A binder for this site on a bacterial sugar phosphate isomerase/epimerase family protein had to meet a mixed surface: strands with backbone groups available for hydrogen bonding, helices bearing aromatic and aliphatic side chains, and carboxylates scattered among both.

The target sequence, possibly one domain of the protein: MKLALDPYMLRTTPLLDLPGVVADLGYQYIELSPREDFIPFFKHPRVDSATVRQFKAALATAGVEIACMLPLFRWSGPGEDARQAAVRYWRRSIEIAADLEVEVMLSEFNGRPDAPAESEAYFWRSMEDLLPDFSREGI

The starting design, a 70-residue minibinder: MAELREAISGLLTGEIVEATGRDTDERGNTFTLRARRAPPSEVPPGEFRIGLSIYLPRAKTTEPIVVARH

A model of the two together, with the target as the first chain:
């Protein structure tokens, strides 16, 4: 079992200082969650490779690993346009996970309680769309 | 994915509360999905929440991750 820190309480901490602060709080693991200074990771390829390398170096120096990434984009509807938008964000998130060598992505089913059959259909369509991306990690 | 489809269906009905499945597509792409239905005490009445852990092919283990939130 890995115990990871959700860094939301540290959202004003500069990215490169974050691993050291997490270690000082006694954690060996961090969850990457959407933050304003991480939005380029999830929405745009704005973060250059030097920043990724610097962040990996800061993690290594602090003895902290990324246990998981949490890209909470709603992939089970309620409509096809929203589903496709979520799939695009998920694809970008998988690319970032690969760049950062993250092994686990966390999420939710995100279905509507009042339309579970429709939500399940959207969920599986999204999973089918993303299967090549999830499986590409080793390439 | 057939194994995961049956598991998700049982999670949606509440027949089961946790399932783990591994699936490989026809191209050999493989990942592991762990799914858990949240206890009713953690969810608004008449709703459900199913958490997912997606272990990418590079994952060396499928050990659980617990996230501390403050």
């Amino acid at each position: 079992m890995k115990l990871a820190l959700d860094p939301y309480m540290l959202r004003t901490t500069p990215l490169l200082d974050l691993p050291g602060v997490v270690a000082d709080l006694g954690y060996q693991y961090i969850e990457l969650s959407p933050r304003e200074d991480f939005i380029p990771f999830f929405k745009h390829p704005r973060v250059d490779s030097a920043t990724v390398r610097q962040f990996k170096a800061a993690l290594a120096t602090a003895g902290v690993e990324i246990a998981c990434m949490l890209p909470l984009f709603r992939w089970s509807g309620p409509g096809e346009d929203a589903r496709q938008a979520a799939v695009r964000y998920w694809r970008r998130s998988i690319e970032i996970a690969a760049d950062l060598e993250v092994e686990v992505m966390l999420s939710e089913f995100n279905g509507r309680p009042d339309a579970p059959a429709e939500s399940e259909a959207y969920f599986w369509r999204s999973m089918e769309d993303l299967l090549p991306d999830f499986s590409r990690e080793g390439i | 994915m057939a194994e995961l489809r049956e598991a998700i269906s049982g999670l949606l009905t509440g027949e089961i509360v946790e399932a783990t499945g591994r699936d490989t597509d026809e191209r050999g792409n493989t990942f592991t999905l762990r799914a858990r239905r949240a206890p009713p005490s953690e969810v608004p009445p008449g709703e459900f929440r199913i958490g997912l852990s997606i272990y990418l092919p590079r994952a060396k283990t499928t050990e659980p991750i617990v996230v501390a939130r403050h």

All structures and effects on binding were computed from a model's assessment of the interface, and none was measured. Each candidate made one mutation in the running best, initially the starting design.

The first candidate carried I65G in the binder's fourth strand, where isoleucine had rested against target Ala67, Cys68 and Val104. Predicted affinity was far lower. Gly65 lost that packing and made a backbone hydrogen bond with target Lys2. Glycine's flexibility may have unsettled the strand, so the lost packing was not necessarily the cause.

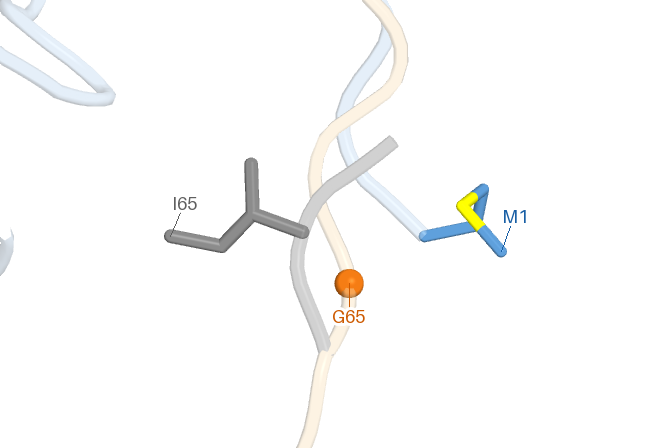
I65G near target Met1, with the old binder laid onto the new pose, the old side chain in gray, the new residue in orange and the target's residues in blue. Each close-up shows one of several predicted models, with close polar atoms joined by dashes; the discussion ignores those that don't recur across predictions.

R69P replaced an arginine near the binder's C-terminus that formed salt bridges with target Asp6 and Glu31. This lowered predicted affinity. Pro69 only grazed target Leu5 and Asp6, and leaving the acidic pair without its positive partner probably accounted for the drop.

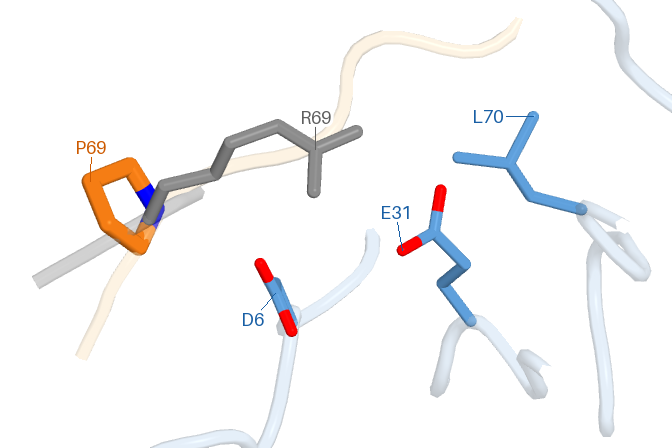
R69P with target Asp6, Glu31 and Leu70.

In the binder's first helix, R5Y changed an arginine that lay against target Trp124 and paired with Glu128. Predicted affinity came out lower. Tyrosine kept the tryptophan contact but could not form the salt bridge, and binder Met1 also lost touch with Trp124. Either loss could have contributed.

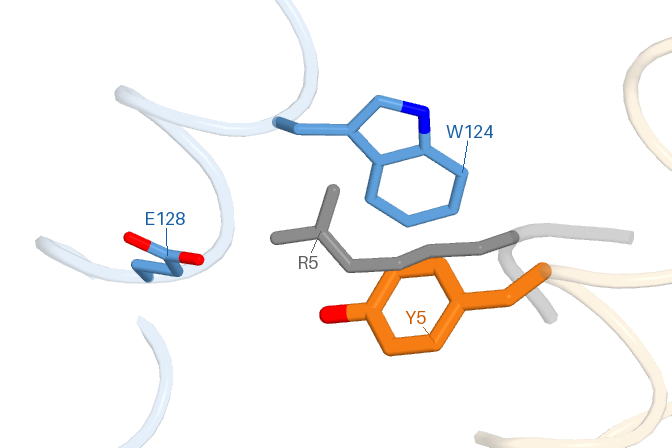
R5Y beside target Trp124 and Glu128.

L52E put a carboxylate in the binder's third strand. Leucine had nestled among target Trp75, Ser107, Glu108 and Phe123 while hydrogen-bonding to the Ser107 backbone. Predicted affinity was much lower, and the model could not place the binder reliably. Burying a charge among aromatic rings, beside another glutamate, was the likely penalty.

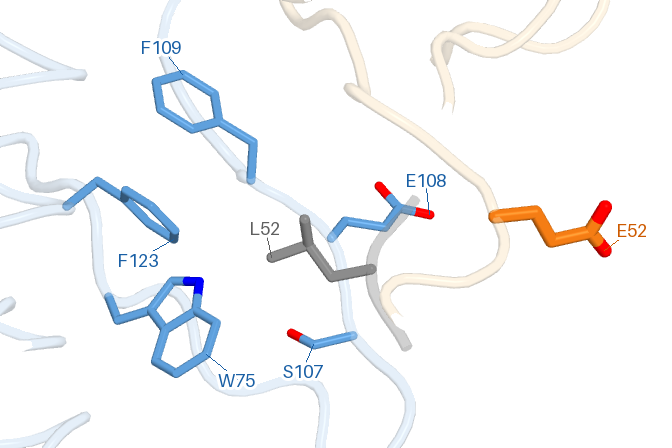
L52E laid onto the earlier design's pose, with target Trp75, Ser107, Glu108, Phe109 and Phe123.

L52R put the opposite charge in place of the same leucine, between target Trp75 and Phe123. The candidate had far lower predicted affinity and no dependable bound arrangement. Since neither charge was tolerated, despite nearby target Glu108, the pocket appeared to need a nonpolar occupant.

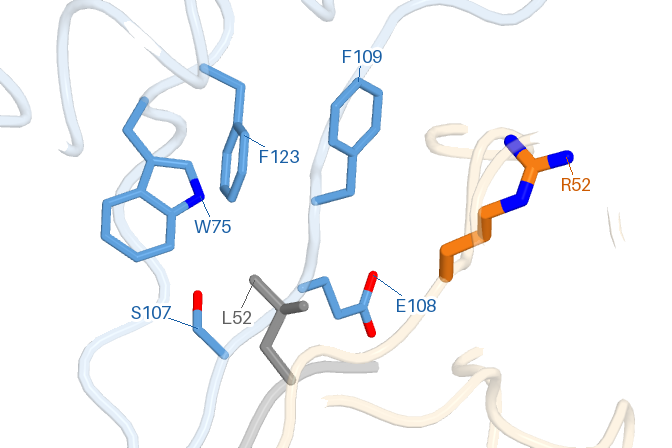
L52R laid onto the earlier design's pose, among target Trp75, Ser107, Glu108, Phe109 and Phe123.

R69G removed the binder side chain that bridged target Asp6 and Glu31. Predicted affinity was lower than for the running best. Gly69 kept only a faint contact with Asp6. Flexible glycine and rigid proline fared alike, which pointed to the missing arginine more than to backbone shape.

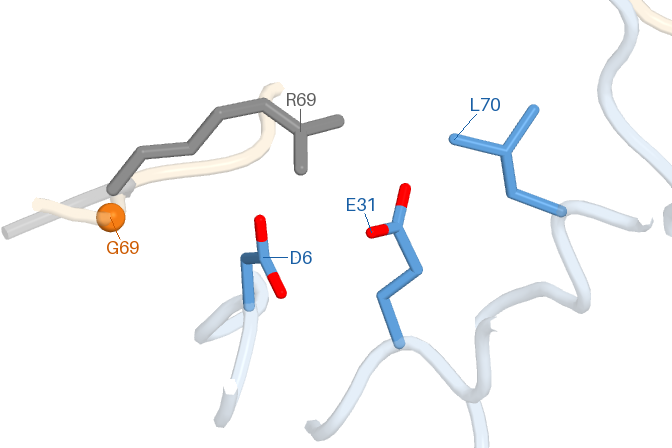
R69G with target Asp6, Glu31 and Leu70.

A59Y enlarged an alanine that touched target Glu103 from the loop between the binder's third and fourth strands. The result was a much lower predicted affinity. Tyr59 reached both target Glu101 and Glu103, while binder Arg58 exchanged its packing against Glu101 for contact and a backbone hydrogen bond with target Gly138. These contacts did not explain so large a drop.

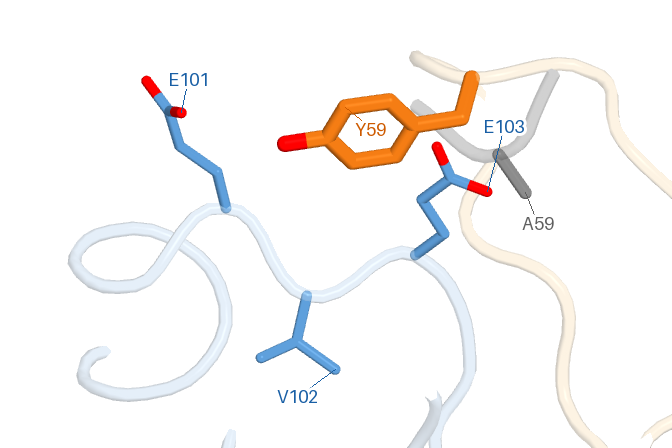
A59Y alongside target Glu101, Val102 and Glu103.

Y55T shortened a third-strand residue of the binder that had leaned on target Val104. Predicted affinity fell far below that of the running best. Thr55 scarcely reached target Glu103 and Val104, and neighboring binder Ile54 lost its packing against target Met105. Threonine generally suits strands, but here it was probably too small to cover the valine.

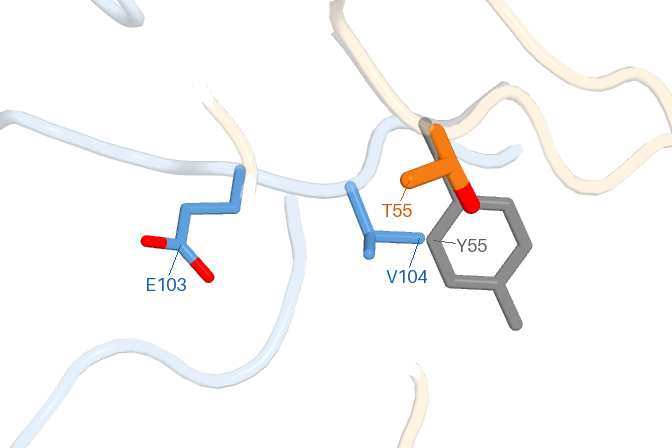
Y55T opposite target Glu103 and Val104.

Next door, I54W replaced an isoleucine that contacted target Trp90, Met105 and Phe134 and paired with the Met105 backbone. It gave lower predicted affinity. Trp54 retained the Met105 interactions, touched target Met127 and hydrogen-bonded to Ser107, but no longer met Trp90 or Phe134. The indole may have been too bulky to sit where isoleucine had.

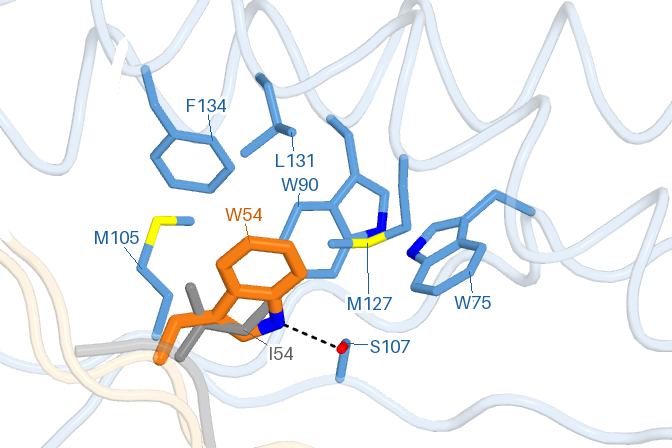
I54W among target Trp75, Trp90, Met105, Ser107, Met127, Leu131 and Phe134.

I65E substituted glutamate for the binder isoleucine lying against target Ala67, Cys68 and Val104. Predicted affinity was about the same, and the running best was retained. Like glycine, Glu65 gave up the packing and bonded to the backbone of target Lys2, so that packing seemed dispensable. Glutamate may have preserved the strand better than glycine, or a new salt bridge from binder Lys60 to target Glu103 may have compensated.

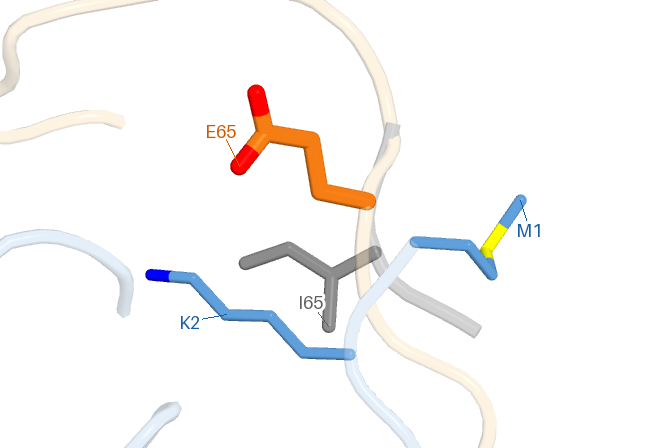
I65E near target Met1 and Lys2, with the old binder laid onto the new pose.

L12F introduced a ring into the binder's first helix, where leucine had touched target Phe109 and Glu120. Predicted affinity was higher, and this candidate became the running best. Phe12 kept both contacts and added target Phe123, plausibly filling out an aromatic cluster. Elsewhere, binder Phe48 reached target Ser119, while the salt bridge between binder Arg49 and target Glu108 disappeared, suggesting that it was not essential.

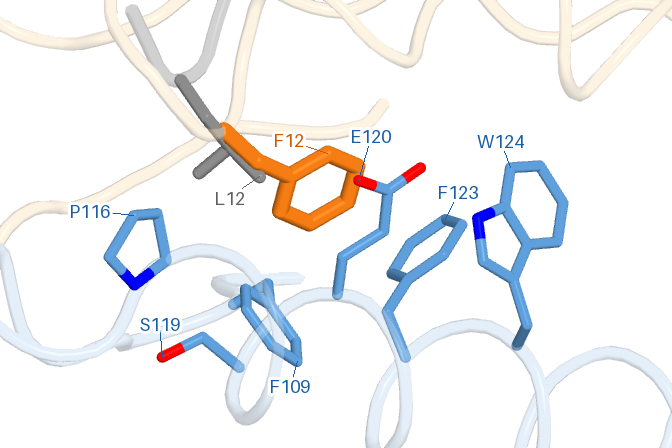
L12F with target Phe109, Pro116, Ser119, Glu120, Phe123 and Trp124.

With Phe12 carried forward, I8L altered the binder residue one helical turn away, which sat against target Phe123 and Trp124. Predicted affinity hardly moved, and the mutation was not kept. Leu8 touched the same rings, although binder Ser9 lost a hydrogen bond to target Glu120. The two isomers apparently covered this patch about equally well.

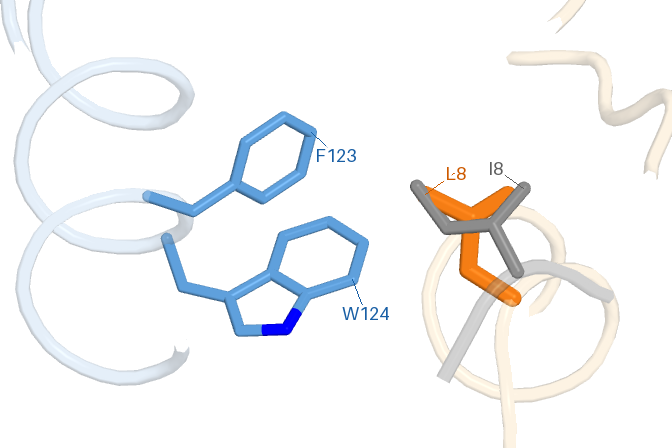
I8L beside target Phe123 and Trp124.

G51D added a side chain to the binder's third strand, where glycine had only brushed target Ser107. Predicted affinity was essentially unchanged, so glycine stayed. Asp51 lay near the like charge of target Glu108. Any repulsion may have been softened by solvent or offset by a new contact between binder Phe12 and target Ser119.

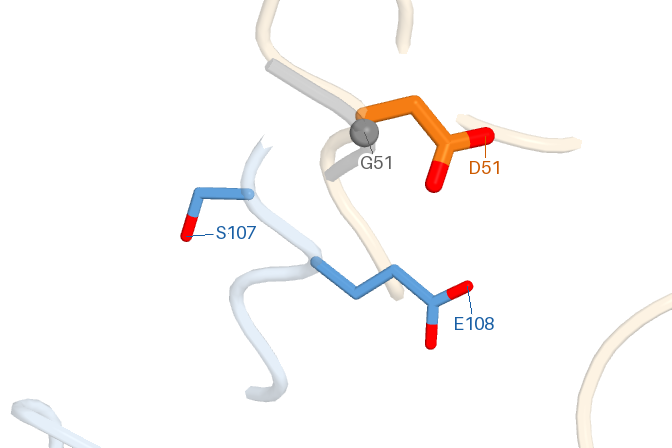
G51D near target Ser107 and Glu108.

L4I moved the branch point of a side chain in the binder's first helix that touched target Trp124. The candidate roughly matched the running best in predicted affinity and did not replace it. Ile4 still met the tryptophan, which suggested that either aliphatic shape could serve.

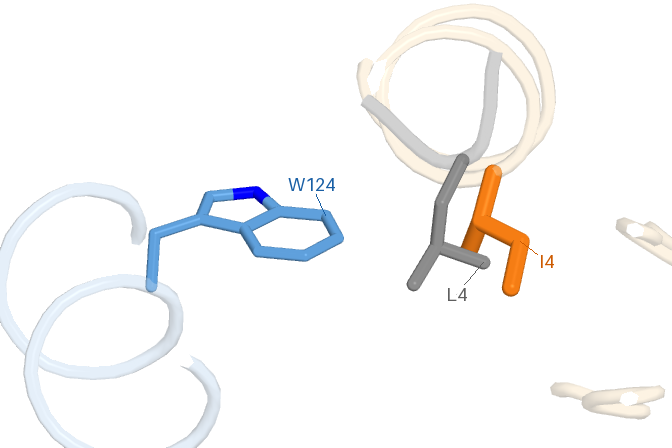
L4I against target Trp124.

I54L exchanged isomers at the binder position that, in the running best, contacted target Trp90 and Phe134 and paired with the Met105 backbone. Predicted affinity stayed level, and isoleucine remained. Leu54 held the backbone bond and Phe134 but lost Trp90. That contact thus seemed optional, making bulk or the loss of Phe134 the likelier problem with tryptophan.

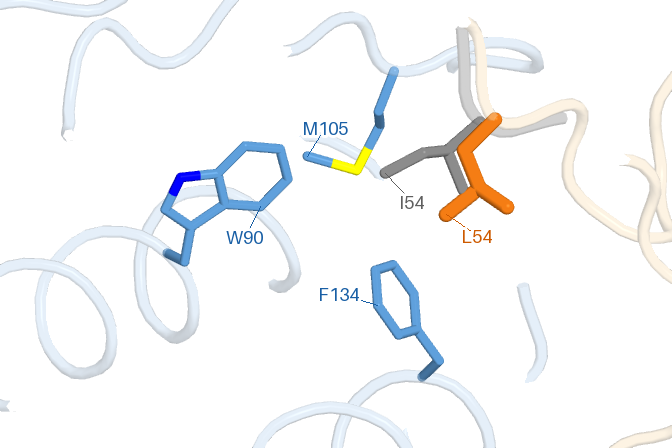
I54L with target Trp90, Met105 and Phe134.

F31V trimmed a residue in the binder's second strand whose ring had lain on target Met127, Leu131 and Phe134. Predicted affinity was higher, making this the running best. Val31 touched target Leu131, Phe134 and Ser135. Binder Asn29 now reached target Ile139, while binder Leu56 met target Gly138 and binder Arg58 bonded to that glycine's backbone. The smaller, strand-favoring valine may have let the nearby loops settle against the end of the target helix.

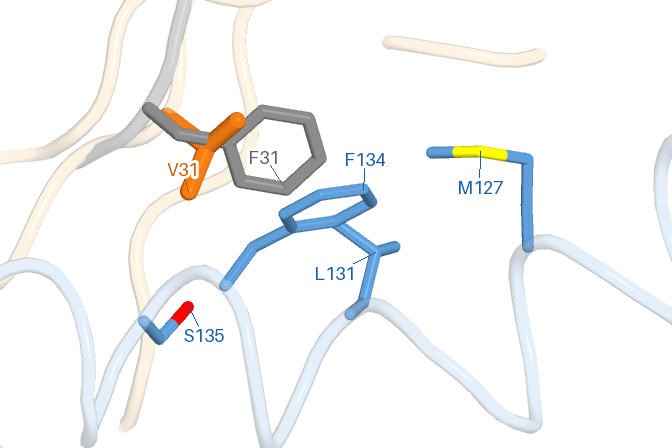
F31V with target Met127, Leu131, Phe134 and Ser135.

The best design overall combined L12F and F31V, with a confidently modelled interface and far higher predicted affinity than the start.

Its sequence: MAELREAISGLFTGEIVEATGRDTDERGNTVTLRARRAPPSEVPPGEFRIGLSIYLPRAKTTEPIVVARH

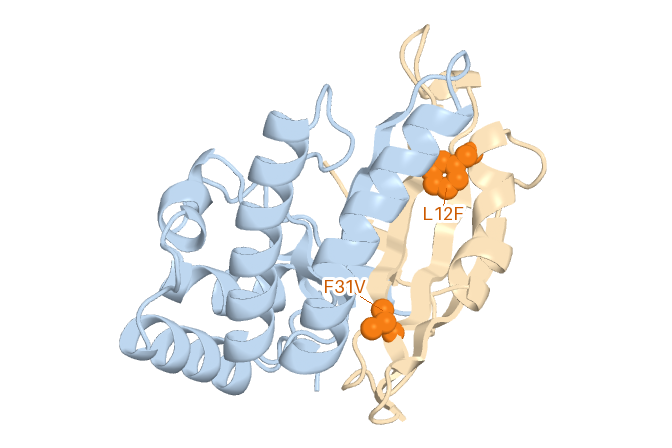
The whole final complex, with the target in pale blue, the binder in pale orange and the side chains changed by L12F and F31V as orange spheres.

The predictions favored a binder whose third strand paired with the target backbone at Met105, Ser107 and Phe109, and whose fourth paired at Lys2, Ala4 and Asp6. Along the binder's third strand, they preferred nonpolar Leu52, a medium aliphatic side chain at 54, and tyrosine at 55 over target Val104. On the target's helical face, they favored binder Phe12 among the aromatic rings, compact Val31, either leucine or isoleucine at binder positions 4 and 8, and arginine over tyrosine at 5. Binder Arg69 supplied the positive charge for target Asp6 and Glu31.

The binder changes to avoid, by the same predictions, were above all a charge at 52, glycine at 65, threonine at 55 and tyrosine in place of the small Ala59. Tryptophan at 54 and the tested replacements for Arg5 and Arg69 carried smaller but clear costs in predicted affinity.